Interviewer: The target is bacterial ribulose-phosphate 3-epimerase.

Target sequence: MSNNIYIAPSILSANFAKLGEEVADVERGGADWLHVDVMDGHFVPNLTFGPLVLQAIAPQTKLPLDVHLMIEKPEEYIPAFAKAGAHLITVHAEACVHLHRVLHLIKEQGVKAGVAINPATPASAVREVLEDVDLVLVMTVNPGFGGQAFIPGTLRKIRQLKAWKDELGLTDLRIEVDGGIAAATAPLVVEAGADVLVAGNAVFGQADRRAAMAEIRESLIGLA

Starting minibinder: MILKEMLDLLLDQYKDGEITAEQFLSVFKNLRKKAKKNADGEEKEEIDKMFDEIFEEFEKAKQ

Backbone model:
């Protein structure tokens, strides 16, 4: 049976001059999680802020903070992000020589653990740790920049992860997608088995954030 | 004013020795760029004034 579909707006696309107002707007508009992309300029070509953003935002919202670490050696930073208020911390399989150990480090902080894979990384890269995580994130663009077009070839990985989730009886495991998610692409990934939709420009790029999220939810009517 | 709070926290991290001057400048520059991305001309001036004030405090603390 499918989980409820969550929308997690990515603050990467928010107006940082008014970040508090932006977060409040999507929260009132019906966002389920708040997605925080962390980039180090090494794993991806862009750089964003470390735990600083979480420290500033966490007191201002009731939304779970869905932290996506696009950084090298994430194990060095996990305690800091947990302390800063992360509800979930997702690391990239490609960044972790000892992926199993890193995932358990996240759990030791009392934080939900996630694992992400880039478009070229096969779903098999995380097959052996599916029972150790609360979430798998399938990147539907190459990470590092907002506004990229959805990569349809990634749908096969979503379907494969969904099939393994069902086979293993992992009813609480969430399948998240990030990259090019809007009303046009959301039905494709949900039909494939995703149940958490990270959306940046499709939400924050619209003046009416409530309407933007409603449009995404309306595109899913009839998918069950 | 989350932006001002982030800048104050960043400066405190530097003053407390938690981050280096190089790390401060890297985050500071990227935050300024991000804050101005969607700002109008008046907002950009207010943002620049806020950042310039924090930079002056950073320079004093760096000595």
């Amino acid at each position: 049976m499918s989980n409820n579909i969550y929308i997690a707006p990515s603050i990467l696309s928010a107006n940082f001059a008014k970040l508090g107002e932006e977060v409040a707007d999507v929260e009132r508009g019906g966002a389920d999680w708040l997605h925080v992309d962390v980039m180090d300029g090494h794993f991806v070509p862009n750089l964003t802020f470390g735990p600083l953003v979480l420290q500033a935002i966490a007191p201002q919202t009731k939304l779970p903070l869905d932290v996506h670490l696009m950084i090298e050696k994430p194990e060095e930073y996990i305690p800091a992000f947990a302390k800063a208020g992360a509800h979930l911390i997702t690391v990239h399989a490609e960044a972790c020589v000892h992926l199993h150990r890193v995932l358990h480090l996240i759990k030791e902080q009392g934080v939900k653990a996630g694992v992400a894979i880039n478009p070229a990384t096969p779903a098999s890269a995380v097959r052996e740790v599916l029972e150790d995580v609360d979430l798998v994130l399938v990147m539907t663009v190459n990470p590092g920049f907002g506004g990229q077009a959805f990569i349809p070839g990634t749908l096969r990985k979503i379907r494969q992860l969904k099939a393994w989730k069902d086979e293993l009886g992992l009813t609480d495991l969430r399948i998240e997608v990030d990259g090019g998610i809007a009303a046009a692409t959301a039905p494709l990934v949900v039909e494939a088995g995703a149940d958490v939709l990270v959306a940046g420009n499709a939400v924050f790029g619209q003046a009416d954030r409530r309407a933007a999220m409603a449009e995404i939810r309306e595109s899913l009517i009839g998918l069950a | 004013m989350i932006l001002k709070e982030m800048l104050d926290l960043l400066l405190d991290q530097y003053k407390d020795g938690e981050i280096t001057a190089e790390q401060f400048l890297s985050v500071f520059k990227n935050l300024r760029k991000k804050a101005k991305k969607n700002a109008d001309g008046e907002e950009k001036e207010e943002i620049d004034k806020m950042f310039d004030e924090i930079f002056e405090e950073f320079e004093k603390a760096k000595q």

Designer: All structures and binding effects here are computed predictions, not experimental measurements.

Interviewer: The first variant is L10Q+L31V. In the binder, Leu10 on helix 1 rests against target Leu52, and Leu31 on helix 2 against target Phe49. What happens?

Designer: Predicted binding is much weaker, and no reliable bound arrangement emerges. Glutamine brings a polar amide to a hydrophobic contact, while valine shortens the reach toward Phe49. Either could be responsible. The starting design remains the incumbent.

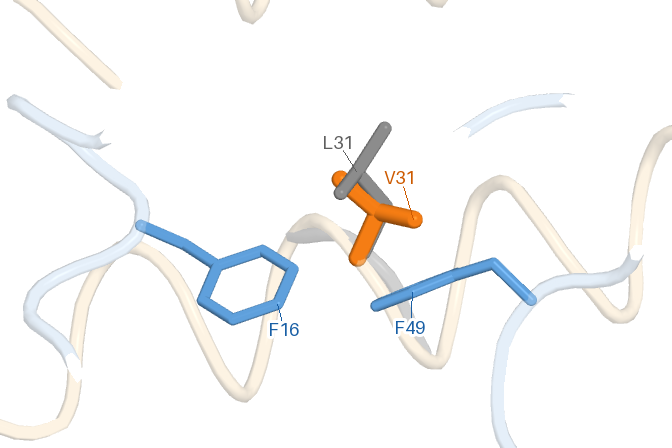
L31V laid onto the starting pose near Phe16 and Phe49, with the old side chain gray, the new one orange and target residues blue. These views use one predicted model apiece and draw its polar contacts as dashes; only those that persist from model to model count as bonds in the text.

Interviewer: What about N38Y? This binder loop asparagine only grazes target Ala14 and Asn15.

Designer: It is superior by the score and becomes the incumbent. Tyr38 lies against Asn15 and hydrogen-bonds to the backbone of target Ser13. The longer side chain probably bridges a gap, offering both a flat packing surface and a hydroxyl.

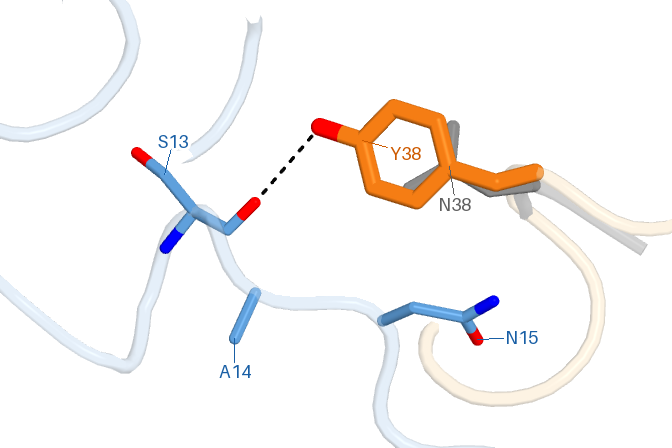
N38Y with target Ser13, Ala14 and Asn15.

Interviewer: Next comes V27I+K34E+A35G, all on helix 2. Val27 touches target Asn46 and Phe49, Lys34 touches Phe16 and Phe49, and Ala35 touches Ala17.

Designer: Predicted binding is weaker, so the incumbent stays. Ile27 has no lasting contact, Glu34 keeps only Phe49, and Gly35 merely skims the target. Tyr38 trades its hydrogen bond for packing on Ser13, while binder Met6 and Asn30 gain target Phe16 and Leu47. Thinner packing along helix 2 may outweigh those gains.

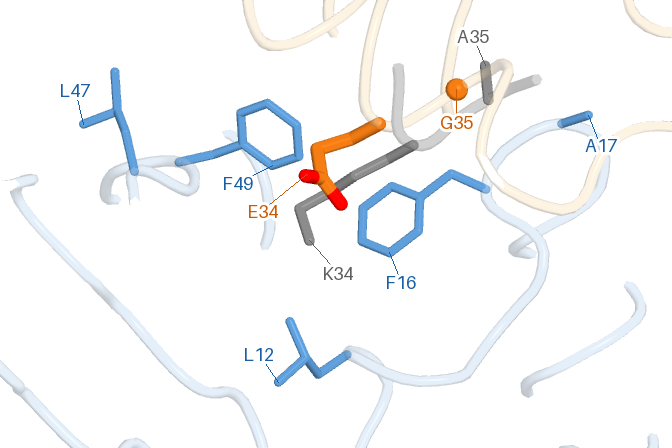
K34E and A35G with target Phe16, Ala17 and Phe49.

Interviewer: And I2K+M6F+Y38M? On helix 1, Ile2 covers target Leu19, Gly20, Ala56, Ile57 and Gln60, and Met6 meets Leu52, Val53 and Ala56. Tyr38 has its contacts with Ser13 and Asn15.

Designer: This one is far inferior by the score, with no dependable pose. Lysine puts charge on a mostly nonpolar patch, phenylalanine replaces a flexible chain with a rigid ring, and methionine lacks tyrosine's hydroxyl. Their effects cannot be separated.

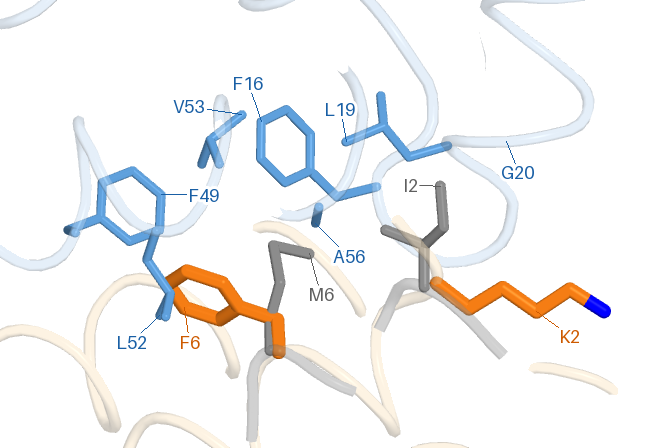
M6F and I2K laid onto the incumbent's pose near target Leu19, Leu52, Val53 and Ala56.

Interviewer: Take L10Y+V27T+E43N. Leu10 now only brushes target Leu52, Val27 sits against Asn46 and Phe49, and Glu43 on helix 3 forms a salt bridge with target Lys18.

Designer: Much weaker predicted binding results, and the binder cannot be placed with confidence. Asparagine removes the charge needed for that salt bridge, and tyrosine may fit poorly where leucine sat. This combination says little about threonine itself.

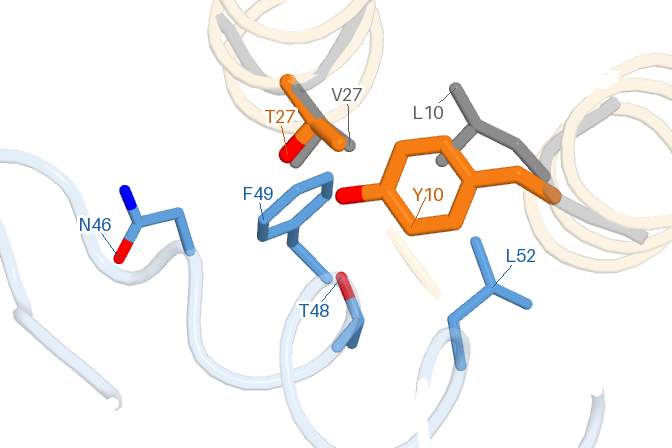
V27T and L10Y laid onto the incumbent's pose near target Asn46, Phe49 and Leu52.

Interviewer: How does I2F+L3I+M6P fare? Ile2 and Met6 cover the patch around target Leu19, Val53 and Ala56, while Leu3 lightly touches Phe16 and Ala17.

Designer: By the score it is far inferior, again without a trustworthy pose. Proline cannot donate a backbone hydrogen bond and may distort helix 1. Phenylalanine could also crowd the surface near target Gly20, so no single replacement takes the blame.

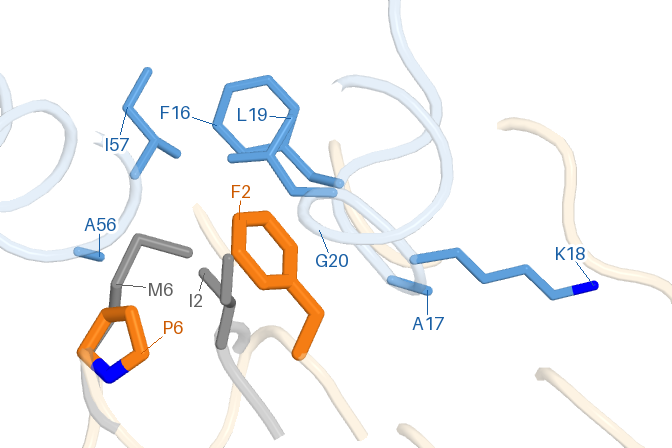
M6P and I2F laid onto the incumbent's pose near target Leu19, Gly20, Ala56 and Ile57.

Interviewer: Then S26M+V27L, on helix 2. Ser26 just reaches target Val44, and Val27 contacts Asn46 and Phe49.

Designer: Predicted binding comes out weaker. Both new side chains settle against target Leu47, and position 27 gives up its earlier partners. Leu47 seems a poor substitute for Phe49, though the methionine may also contribute.

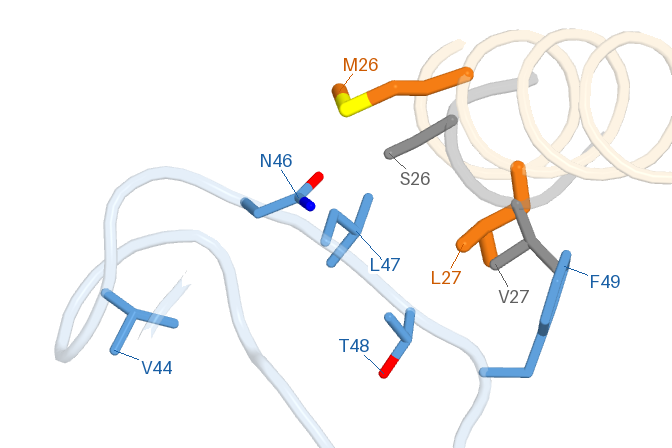
V27L and S26M with target Val44, Asn46, Leu47 and Phe49.

Interviewer: What about N30R+K34I, on the same helix? Asn30 grazes target Phe49, and Lys34 lies across Phe16 and Phe49.

Designer: The variant is far inferior by the score. Yet Arg30 reaches target Leu47, and Ile34 keeps both rings and adds Thr48. Binder Met6 gains Phe49, and Glu43 hydrogen-bonds to target Asn15. Tyr38 swaps its hydrogen bond to Ser13 for packing, but the contacts do not explain so large a drop.

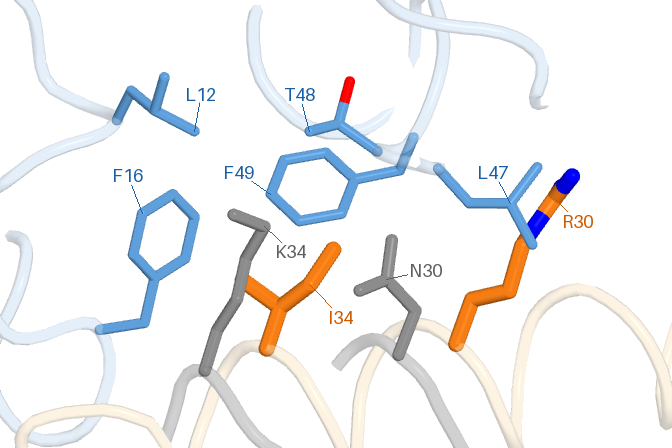
K34I and N30R with target Phe16, Leu47, Thr48 and Phe49.

Interviewer: Now L3D alone. Binder Leu3 makes only slight contact with target Phe16 and Ala17.

Designer: Predicted binding is much weaker, and no convincing pose remains. Aspartate may be costly to shield from water beside those nonpolar residues, or leucine may support the binder's own fold. A light contact does not mean a position is free to change.

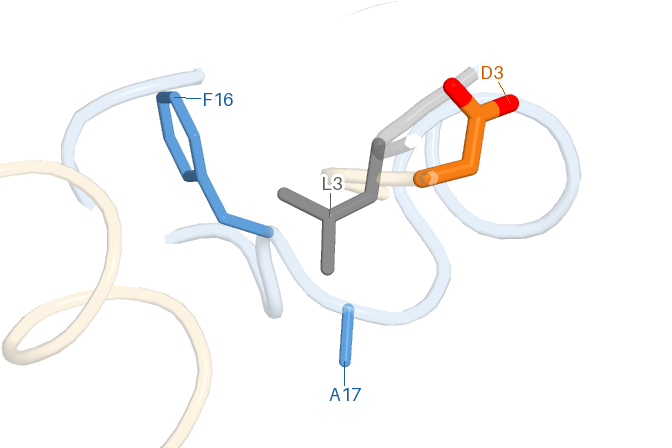
L3D laid onto the incumbent's pose near target Phe16 and Ala17.

Interviewer: Consider I2V+E5K. Ile2 spans target Leu19, Gly20, Ala56, Ile57 and Gln60, whereas its helix neighbor Glu5 has no persistent contact.

Designer: Predicted binding is stronger, and both replacements join N38Y in the incumbent. Val2 retains Leu19, Ala56 and Gln60. Lys5 now leans on Ala56, and binder Leu9 gains target Gln55, although Met6 loses Ala56 and Tyr38 loses its hydrogen bond. A smaller hydrophobic residue and lysine's long carbon chain may seat helix 1 better, but neither is isolated.

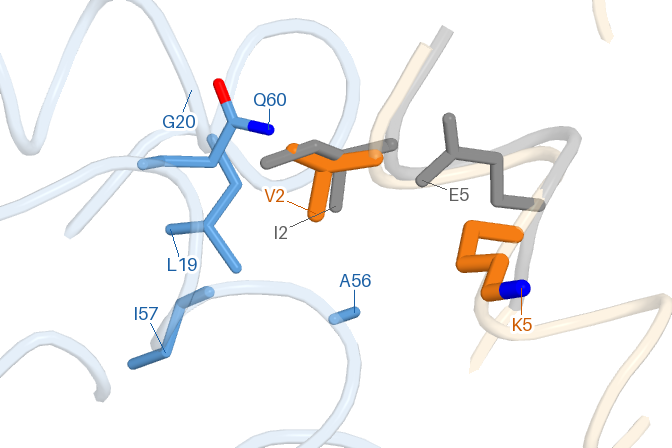
I2V and E5K with target Leu19, Ala56 and Gln60.

Interviewer: What does V27T do by itself? In this incumbent, Val27 rests on target Phe49.

Designer: Predicted binding is essentially unchanged, so valine stays. Thr27 holds the same contact, probably because it has valine's branched shape and keeps one methyl group. That points toward L10Y or E43N as the trouble in the earlier combination, although the background has since changed.

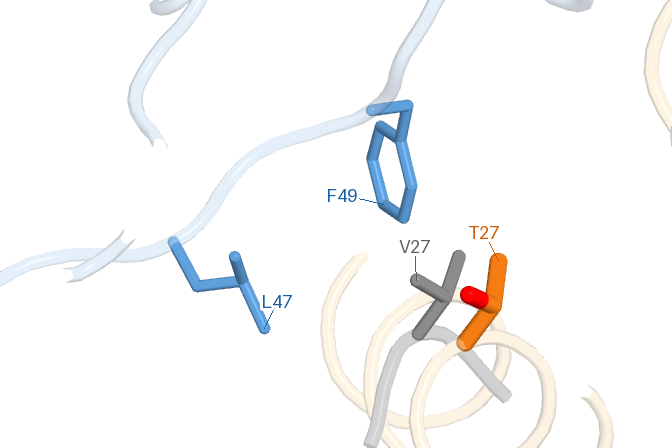
V27T with target Leu47 and Phe49.

Interviewer: Next is M6K+N30M+L31E. Met6 contacts target Leu52 and Val53, Asn30 skims Asn46 and Phe49, and Leu31 presses on Phe49.

Designer: It is far inferior by the score, with the binder's placement uncertain. Two hydrophobic contact residues become charged, and burying those charges is likely unfavorable. The effect of Met30 cannot be told apart.

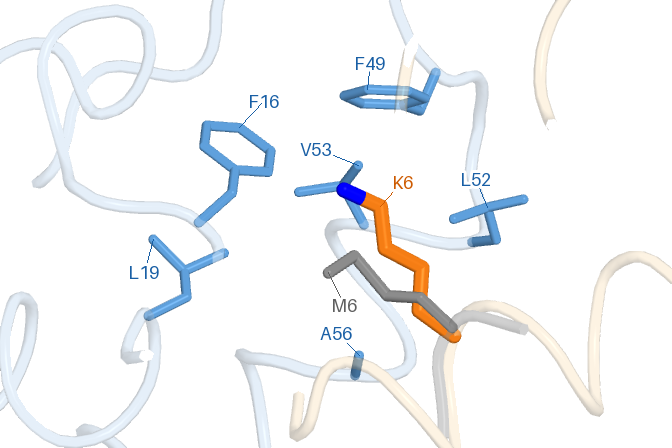
M6K laid onto the incumbent's pose near target Phe49, Leu52 and Val53.

Interviewer: And Q13E+V27T+K33R? Gln13 on helix 1 brushes target Leu52, Val27 touches Phe49, and Lys33 on helix 2 has no regular partner on the target.

Designer: Stronger predicted binding makes this the incumbent, with all three carried forward. Glu13 grazes Leu52 and Gln55, Thr27 keeps Phe49, Arg33 still makes no stable contact, and binder Met6 gains target Leu19. Since V27T alone is neutral, the gain presumably involves Q13E, K33R or the combination. These small contact changes do not settle why.

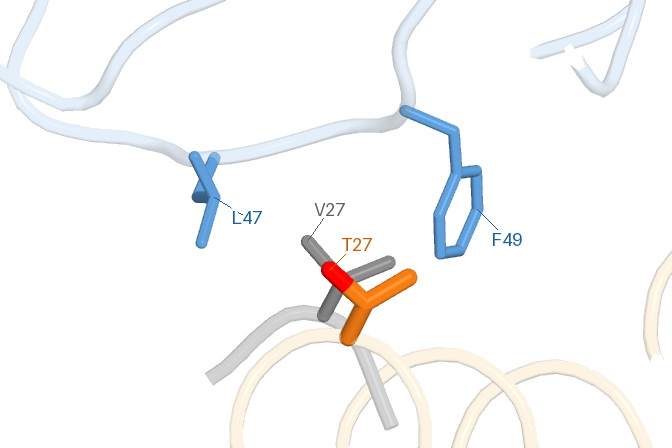
V27T, as part of this variant, with target Leu47 and Phe49.

Interviewer: What about D16N+K29E+E45K, one on each binder helix? None of the old residues consistently touches the target.

Designer: The variant is about level by the score, and the incumbent stands. The new residues stay out of contact too, which probably explains why these charge changes are tolerated together.

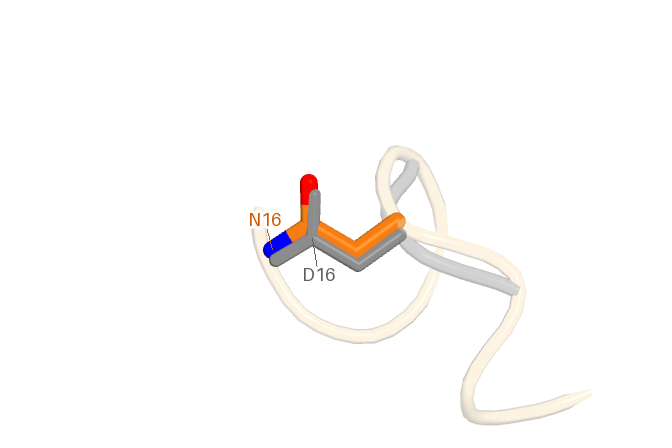
D16N, with no target residue close enough to be drawn.

Interviewer: Take T27G. Binder Thr27 sits against target Phe49.

Designer: Predicted binding is much weaker. Gly27 hardly reaches the ring. Removing the side chain likely leaves a gap, and glycine's flexibility may also loosen helix 2.

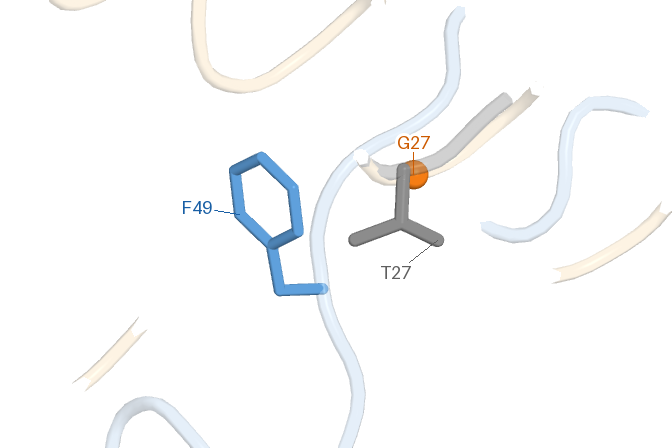
T27G with target Phe49.

Interviewer: Which design is best overall?

Designer: The incumbent, carrying I2V+E5K+Q13E+V27T+K33R+N38Y. It has a confidently modelled interface and is far superior to the start by the score.

Final sequence: MVLKKMLDLLLDEYKDGEITAEQFLSTFKNLRRKAKKYADGEEKEEIDKMFDEIFEEFEKAKQ

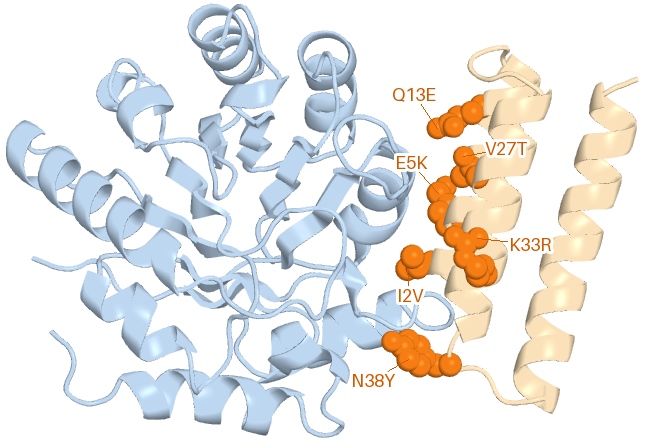
The final complex, with the target pale blue, the binder pale orange and side chains that differ from the start as orange spheres.

Interviewer: What does this target want from a binder?

Designer: The predictions favor nonpolar packing on two neighboring surfaces. Binder helix 1 covers the target's helical patch: a compact hydrophobic Val2 by Leu19, Gly20, Ala56 and Gln60, the chain of Lys5 on Ala56, a flexible Met6 on Leu19, Leu52 and Val53, and Leu9 and Leu10 on Leu52.

Binder helix 2 surrounds target Phe49 with a small branched residue at 27, either valine or threonine, plus Asn30, Leu31 and the long chain of Lys34, which also covers Phe16. In the final model, Asn30 and Lys34 hydrogen-bond to the backbones of target Leu47 and Leu12, respectively. In the binder's loop, tyrosine is favored at 38, against target Asn15.

The clearest things to avoid are aspartate at binder position 3 and glycine at 27. Combinations with larger residues at 27, charges at 2, 6 or 31, or proline at 6 are also disfavored, though the individual blame is less certain.